# A minibinder against adenylate kinase, side chain by side chain

The surface this binder covers on a flowering-plant adenylate kinase is rich in arginines, with exposed hydrophobic side chains and loop backbone on either side. The binder is a 70-residue design with three helices, all of which reach the target.

Target sequence: MACCSLSFPVTAKAKAKARSSSPPTSGALASSPSCTYSSRSTSHSRSFQSSSFSTHSTRSLSLHCDGTLIRRPRLSRRPPEFLVVSSGNKPEPLKVMISGAPASGKGTQCQLITQKYGLVHIAAGDLLRAEISSGSANGNRAKEYMEKGQLVPNEIVVMMVKERLLQSDSQENGWLLDGYPRSLSQATALKEFGFQPDIFILLEVAEDNLVERVVGRRLDPVTGRIYHLKYSPPENEEIAARLTQRFDDTEEKVKLRLQTHHQNVESVLSLYEGITVKVNGNASKEDVFSQIDNALTNHIEQKNSTLGSMAA

Starting binder: MTYGEFYRKSNELFEKIFNSPLYEELFNYSEDFYEVVERGSEIEDPEKKKEFMDILLEEFNMFKKMLEEA

Predicted starting complex, target first:
């Protein structure tokens, strides 16, 4: 698939709270200038901060701040920034991928994840649209294909995702990649560029629940508001009488959409098998998030524990 | 054009895509487009809602062209 997702940015500056599975163009808006993650992680990674001057690396550094690189017995500062910053002590930003069927609640969970963990939310479709709107080189190339009625080549989309993941906010704060990859070739390309998540979240909801969530959905063509005949019904009969249904929200078509989604997910999971966490999405949004939060927290604790045991 | 009219026109367009050879290649695209359109339906500021819709209209027209040339 040349175009990996239709999720388009809600404008670079929109603050809409849609279903949030395609949040605002996180690359454009979520980038906070807080990106000094590398410099902040240095300041945060030191559990020996009581020794703000006296970690082993601090001593070497102060000798090689007299000078430079490494060596415990040095005069100025730091060489030993090498020694100070062992790879085991350096906090790594969290890198997450998430997948979920239509109506699975993925958007709500993405919002909760990014709010709690500060991850840069990246939906590949939002990237494509942002690149086209900004007139970037990759955006102009993609636009040429779309204007000819041709699918955007996978290479162009992969390069957009790669470039977005390399930006300082993503590198410093971590990222949540939403709806990409969606094919084995896309997943392979990301892996070849060195992008592998720490955790792949697979949000699972029973087919009967997904069907119920979707087939009752209605749209008010006057206001654009979305209703559900059971869970959030229209306020009065005037509104109810004018509601429309999305053409593929019928039970038969929803089942086809789910089958297609599952086939796409299966093609990708072979590359993420050891890091996939299946989350039971048949619960409240709070219980679903609790499962995700536990998985992310456990991963962070496991990393920290590995570092501590190496230091012992 | 109101946001609801835009949603209805999008539904008509993607129904044609559903019945065309493009559907399987554009499946994820249509799902993501609807999610974005639904997100925009919650925008309360009318001017920002229109700006949001105008951006989506550019993409709507690109998909329409894809269908016409398939």
């Amino acid at each position: 698939m040349a175009c990996c997702s239709l999720s388009f940015p809600v404008t670079a500056k929109a603050k809409a709270k849609a279903r949030s599975s395609s949040p605002p163009t996180s690359g454009a808006l979520a980038s906070s200038p807080s990106c000094t993650y590398s410099s902040r992680s240095t300041s945060h990674s030191r559990s020996f901060q009581s020794s703000s001057f006296s970690t082993h690396s601090t001593r070497s550094l102060s000798l090689h701040c007299d000078g430079t690189l490494i060596r415990r017995p040095r005069l100025s500062r730091r060489p030993p920034e090498f020694l100070v910053v062992s790879s085991g002590n350096k906090p790594e930003p969290l890198k997450v991928m998430i997948s979920g069927a239509p109506a699975s609640g993925k958007g709500t969970q993405c919002q909760l994840i990014t709010q709690k963990y500060g991850l840069v939310h990246i939906a590949a479709g939002d990237l494509l649209r942002a690149e086209i709107s900004s007139g970037s080189a990759n955006g102009n190339r993609a636009k040429e294909y779309m204007e000819k009625g041709q699918l955007v080549p996978n290479e162009i989309v992969v390069m957009m995702v790669k470039e977005r993941l390399l930006q300082s906010d993503s590198q410093e704060n971590g990222w949540l990649l939403d709806g990409y990859p969606r094919s084995l070739s896309q997943a392979t390309a990301l892996k070849e560029f060195g992008f592998q998540p720490d955790i792949f979240i697979l949000l699972e909801v029973a087919e009967d629940n997904l069907v119920e969530r979707v087939v009752g959905r209605r749209l008010d063509p006057v206001t654009g508001r979305i209703y559900h005949l059971k869970y959030s019904p229209p306020e009065n009969e005037e509104i109810a009488a004018r509601l429309t249904q999305r053409f593929d929200d019928t039970e038969e078509k929803v089942k086809l959409r789910l089958q297609t989604h599952h086939q796409n997910v299966e093609s990708v999971l072979s590359l993420y098998e050891g890091i996939t966490v299946k989350v039971n999405g048949n619960a409240s949004k709070e219980d679903v998030f609790s499962q995700i939060d536990n998985a992310l927290t456990n991963h962070i604790e496991q990393k920290n524990s590995t570092l501590g045991s190496m230091a012992a | 054009m109101t946001y609801g009219e835009f949603y209805r026109k999008s539904n008509e367009l993607f129904e044609k895509i559903f019945n065309s050879p493009l559907y399987e290649e554009l499946f994820n695209y249509s799902e993501d487009f609807y999610e974005v359109v639904e997100r925009g339906s919650e925008i309360e500021d009318p001017e920002k809602k229109k700006e949001f819709m105008d951006i989506l209209l550019e993409e709507f027209n690109m998909f329409k062209k894809m269908l016409e040339e398939a």

Every structure and binding effect here comes from computation, and none has been measured.

At the start, binder helix 1 lies along target F247, helix 2 faces target R182, R246 and R257, and helix 3 reaches target R129 and M146. Each round changes the incumbent, meaning the best design so far, and is compared with it.

## Helix 1 and the binder's far end

Round 1 makes R8L and F14L in helix 1. Binder R8 has no lasting contact with the target, while F14 rests on target F247. The variant is predicted to bind more tightly and becomes the incumbent. L8 settles against target P221 and T244, and L14 against target R246 and D248. Leucine at position 8 plausibly adds nonpolar packing while removing a positive charge near a basic surface, but the two changes' contributions cannot be separated.

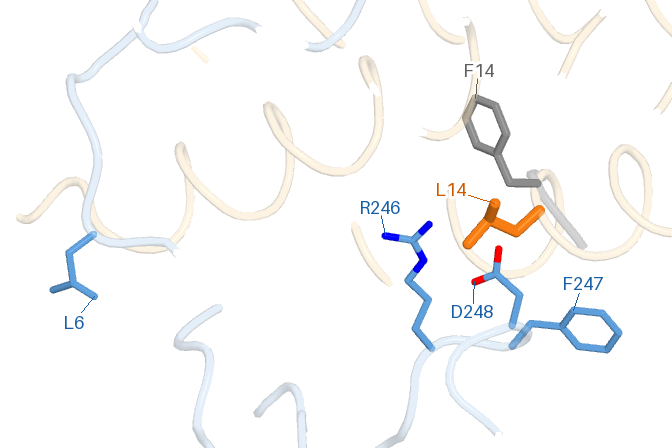
F14L near target R246, F247 and D248, with the old side chain in gray, the new one in orange and target residues in blue. Dashes in these pictures mark polar contacts in a single prediction; the text goes by what most predictions agree on, which may be fewer bonds.

Round 2 tries A70Y at the binder's last residue, which has no regular target partner. The predicted effect is neutral, and the incumbent stays. The tyrosine finds no partner either, which probably explains why its extra surface adds nothing.

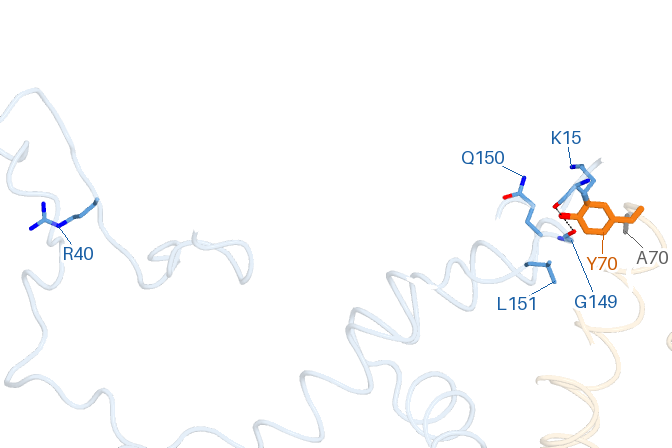
A70Y, shown with target G149, Q150 and L151.

## Helices 2 and 3 around target R182 and R129

Round 3 combines L14W with D32Y in helix 2. Binder L14 touches target R246 and D248, and D32 forms a salt bridge with target R182. This is expected to be a much weaker binder and is dropped. W14 retains only target R246, while Y32 lies against target G125 and R182 and hydrogen-bonds to G125 and D126. Those bonds may not repay the loss of D32's charge pairing, or the tryptophan may be too bulky.

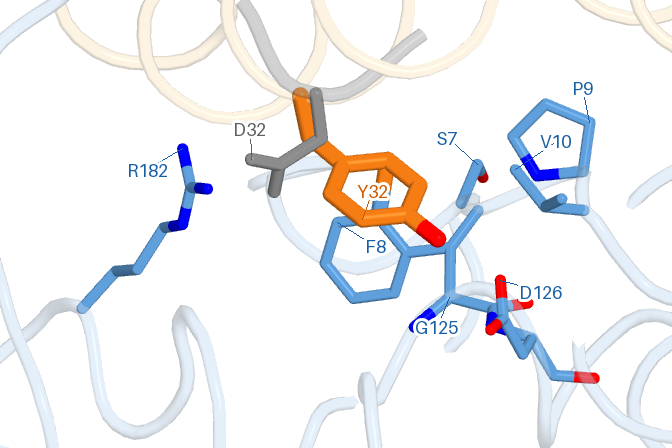
D32Y beside target G125, D126 and R182.

Round 4 makes Y29K and R39D in helix 2. Binder Y29 leans on target L151, and R39 just grazes target A28. The predicted effect is strongly negative, so neither is kept. No reliable bound arrangement emerges, leaving the new contacts unknown. Lysine may be a poor substitute for an aromatic ring against leucine, though the charge reversal could also be responsible.

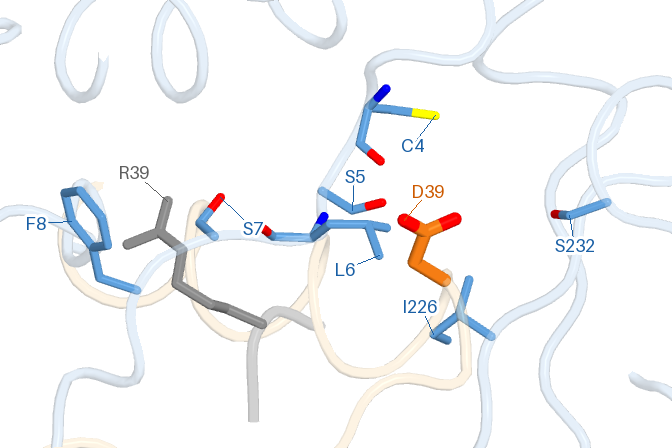
R39D with target L6, I226 and S232, the variant overlaid on the earlier design's pose.

Round 5 tests I55F alone, where the helix 3 isoleucine sits against target R129. The variant is predicted to bind far more weakly and is discarded. Again its placement is too uncertain to read contacts from. One possibility is that the rigid ring does not fit the space the isoleucine fills.

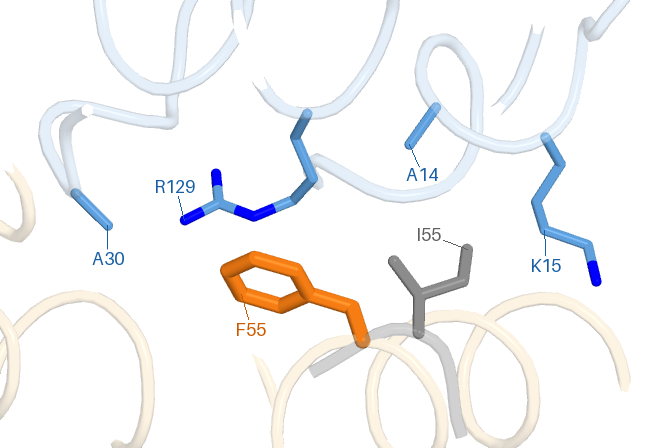
I55F near target R129, with the variant superimposed on the earlier design's pose.

## Helix 2 along target L151, R246 and R257

Round 6 pairs Y29R with Y34L, replacing binder tyrosines that touch target L151 and R246, respectively. Predicted binding is essentially unchanged, and the incumbent holds. R29 still reaches target L151, and L34 meets target R246 and F247. Both replacements appear to preserve enough packing. Position 29 can therefore carry a positive charge in this setting, so that charge alone is an unlikely explanation for round 4.

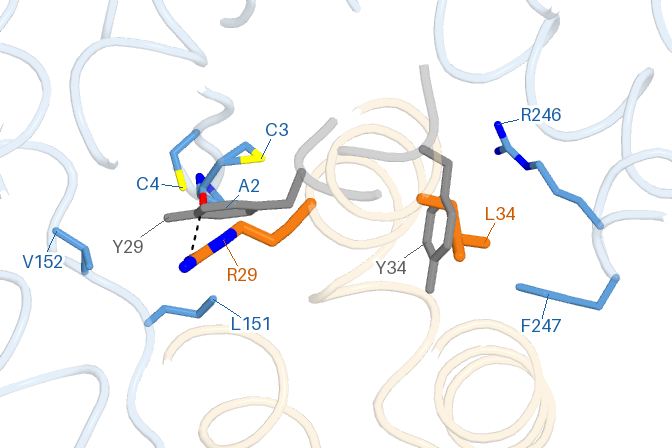
Y29R and Y34L with target L151, R246 and F247.

Round 7 makes E31Y and A70D. Binder E31 forms salt bridges with target R246 and R257, despite the nearby negative charge of target D248, while A70 remains unengaged. A much weaker binder is expected, and the pair is set aside. Y31 merely rests on target R257, D70 has no steady partner, and binder N28 loses its hold on target R182. Removing a carboxylate from between arginines is the likelier cause, although E31Y is not tested alone.

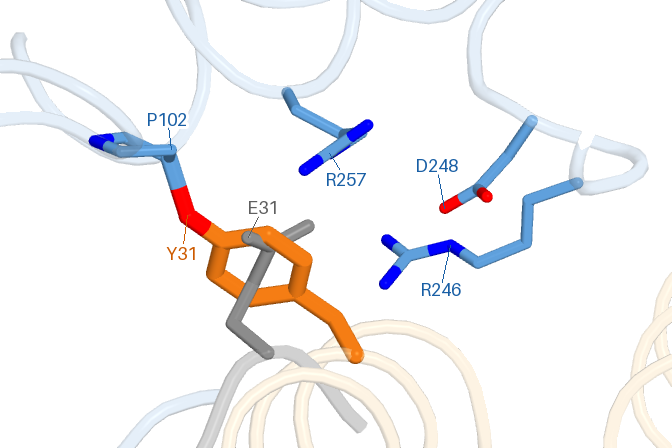
E31Y among target P102, R246, D248 and R257.

Round 8 tries L22F, at a helix 2 position with no persistent target contact. The predicted effect is negative, so leucine stays. F22 does not engage the target either, but the binder shifts. Its N11 and K65 lose hydrogen bonds to the backbone of target Q245 and E147, and its F18 leaves target L256. The larger side chain may act indirectly, by altering how the binder's helices sit together.

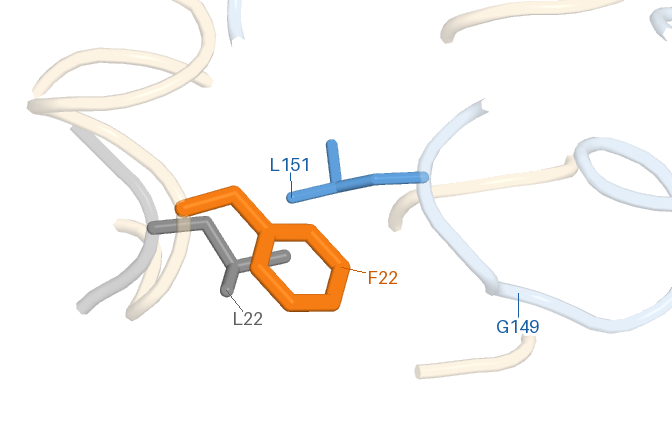
L22F with target G149 and L151, the old binder overlaid on the new pose.

## From target R182 out to K143

Round 9 combines N28Y in helix 2 with F52Y in helix 3. Binder N28 touches target R182, hydrogen-bonds to it through the backbone and also bonds to target N264, while binder F52 touches target V10. The variant is predicted to bind about as tightly as the incumbent, which stays. Y28 lies against target N264 and keeps a hydrogen bond to it, whereas Y52 disengages. Gains elsewhere, such as binder L14 meeting target F247, may offset the losses.

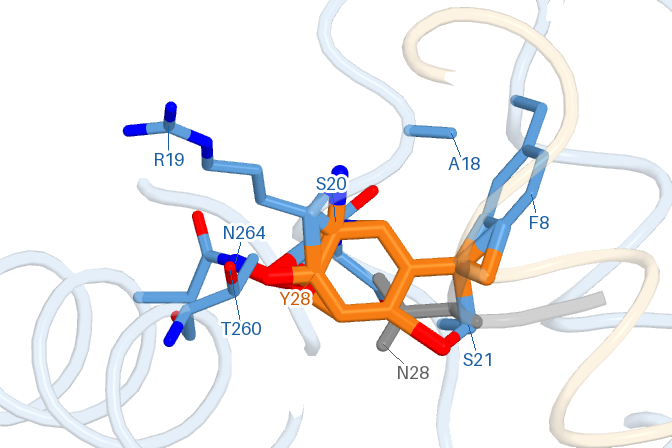
N28Y near target T260 and N264.

Round 10 revisits D32Y, now with R39F. In the incumbent, D32 pairs with target R182 and R39 only brushes target A28. The variant is predicted to bind more weakly and is not retained. Y32 touches target S5 and S7 and hydrogen-bonds to target D126, while F39 meets target L63 and G67. Both variants carrying D32Y lose ground, suggesting that an acid suits this arginine-rich spot, though each includes a second change.

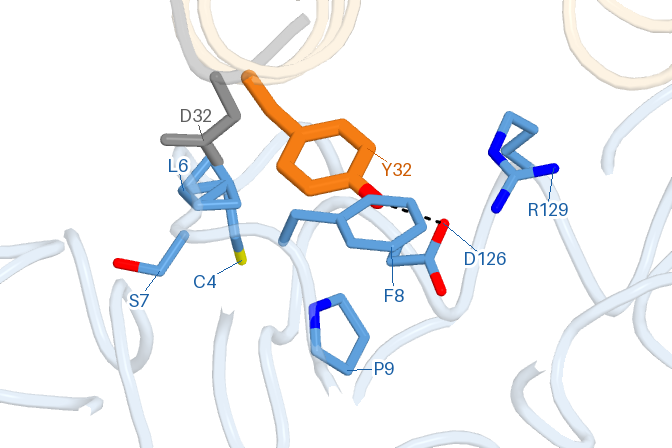
D32Y with target S7, D126 and R129.

Round 11 makes E58Q, neutralizing a helix 3 glutamate that forms a salt bridge with target K143. There is no appreciable predicted effect, and glutamate stays. Q58 only skims target I132, K143 and M146, while binder E59 picks up target M146. The original bridge may be worth little, as is common when water competes for both charges.

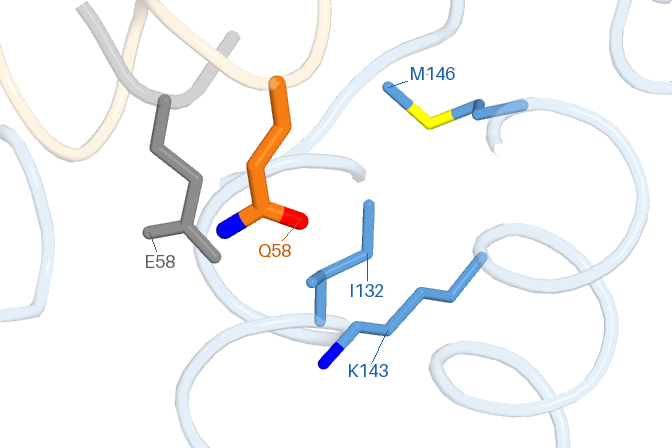
E58Q alongside target I132, K143 and M146.

## The flanks at target P221 and K148

Round 12 tests S41F, where the helix 2 serine contacts target I226. The variant is expected to be a stronger binder and takes over as incumbent. F41 spreads across target L219, P221 and G224. The ring probably buries nonpolar surface that serine cannot cover, enough to outweigh the loss of a salt bridge between binder E38 and target R246.

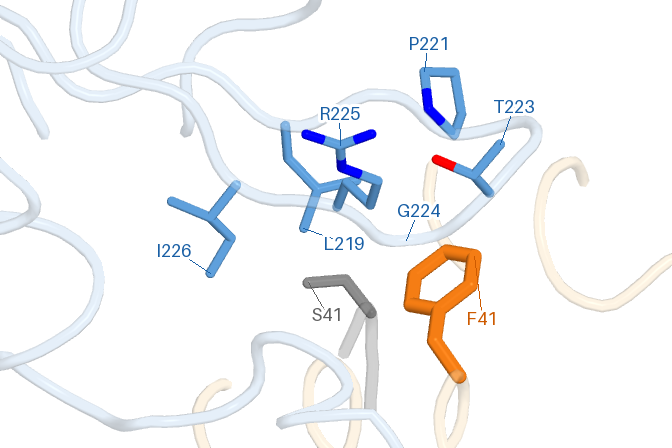
S41F with target L219, P221, G224 and I226.

Round 13 pairs G4L in helix 1 with K65T in helix 3. Binder G4 scarcely reaches target P221, while K65 hydrogen-bonds to the backbone of target E147 and lies along K148 and G149. The predicted effect is large and negative, and both changes are dropped. L4 now presses on target P221, and T65 retains only target G149. Binder L8 loses target P221 and T244, and binder N11 loses its bond to target Q245. The new leucine may displace L8, and threonine seems too short to replace lysine; either could account for the result.

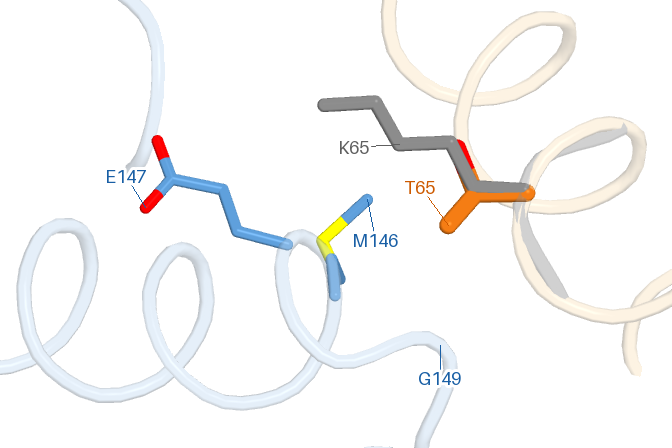
K65T near target M146, E147 and G149, with the old binder superimposed on the new pose.

Round 14 makes V36A in helix 2 and E69Q in helix 3. Binder V36 sits against target R129, and E69 makes only glancing contact with target K148. The variant is predicted to bind more tightly, and both changes are kept. Q69 hydrogen-bonds to the backbone of target K148, while A36 hardly reaches target R129. Binder D32 switches its salt bridge from target R182 to R129, although binder R39 also ends up near that positive charge. The benefit could come from the new hydrogen bond, from extra room for the target arginine, or from both.

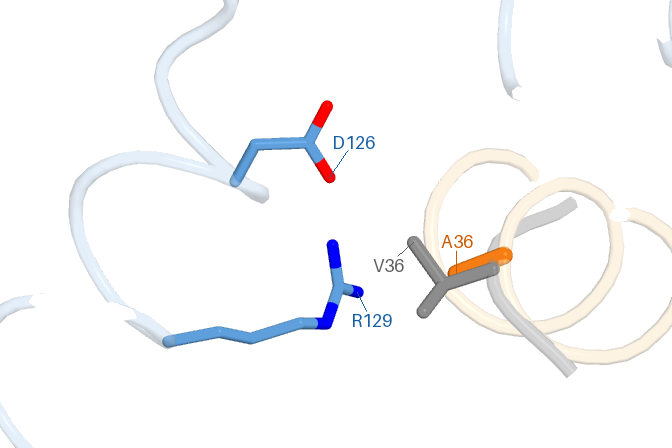
V36A next to target D126 and R129.

## The interface as a whole

The best design carries R8L, F14L, V36A, S41F and E69Q, and is expected to be a much stronger binder than the start.

Final binder: MTYGEFYLKSNELLEKIFNSPLYEELFNYSEDFYEAVERGFEIEDPEKKKEFMDILLEEFNMFKKMLEQA

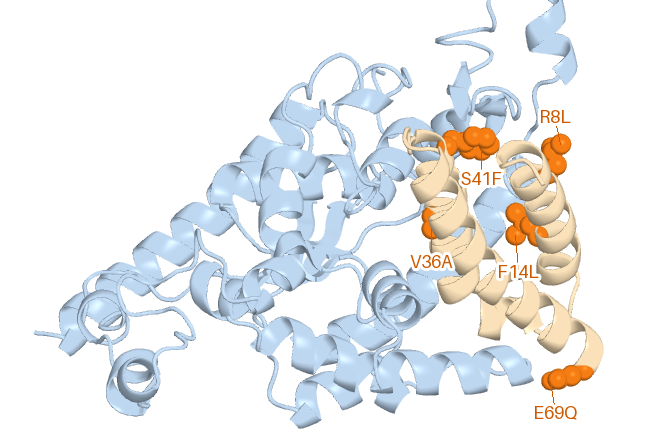
The whole final complex, with the target in pale blue, the binder in pale orange and side chains that differ from the start as orange spheres.

The predictions favor an acidic center with hydrophobic packing beside it. In the center, that means binder E31 between target R246 and R257, and binder D32 within reach of target R129 or R182. On one flank, phenylalanine at binder position 41 covers target L219 and P221, the only gain traced to a single change. Leucines at positions 8 and 14 are favored as a pair. Toward the other flank, alanine at 36 and glutamine at 69 are favored together, with binder K65 and Q69 hydrogen-bonding to the target's backbone.

Binder positions 28, 29, 34, 52, 58 and 70 each tolerate a substitution without predicted gain. The predictions disfavor phenylalanine in place of binder L22 or I55. With less certainty, because these changes come in pairs, they also argue against replacing the central acids with tyrosine, adding bulk at positions 4 or 14, replacing R39 or shortening K65.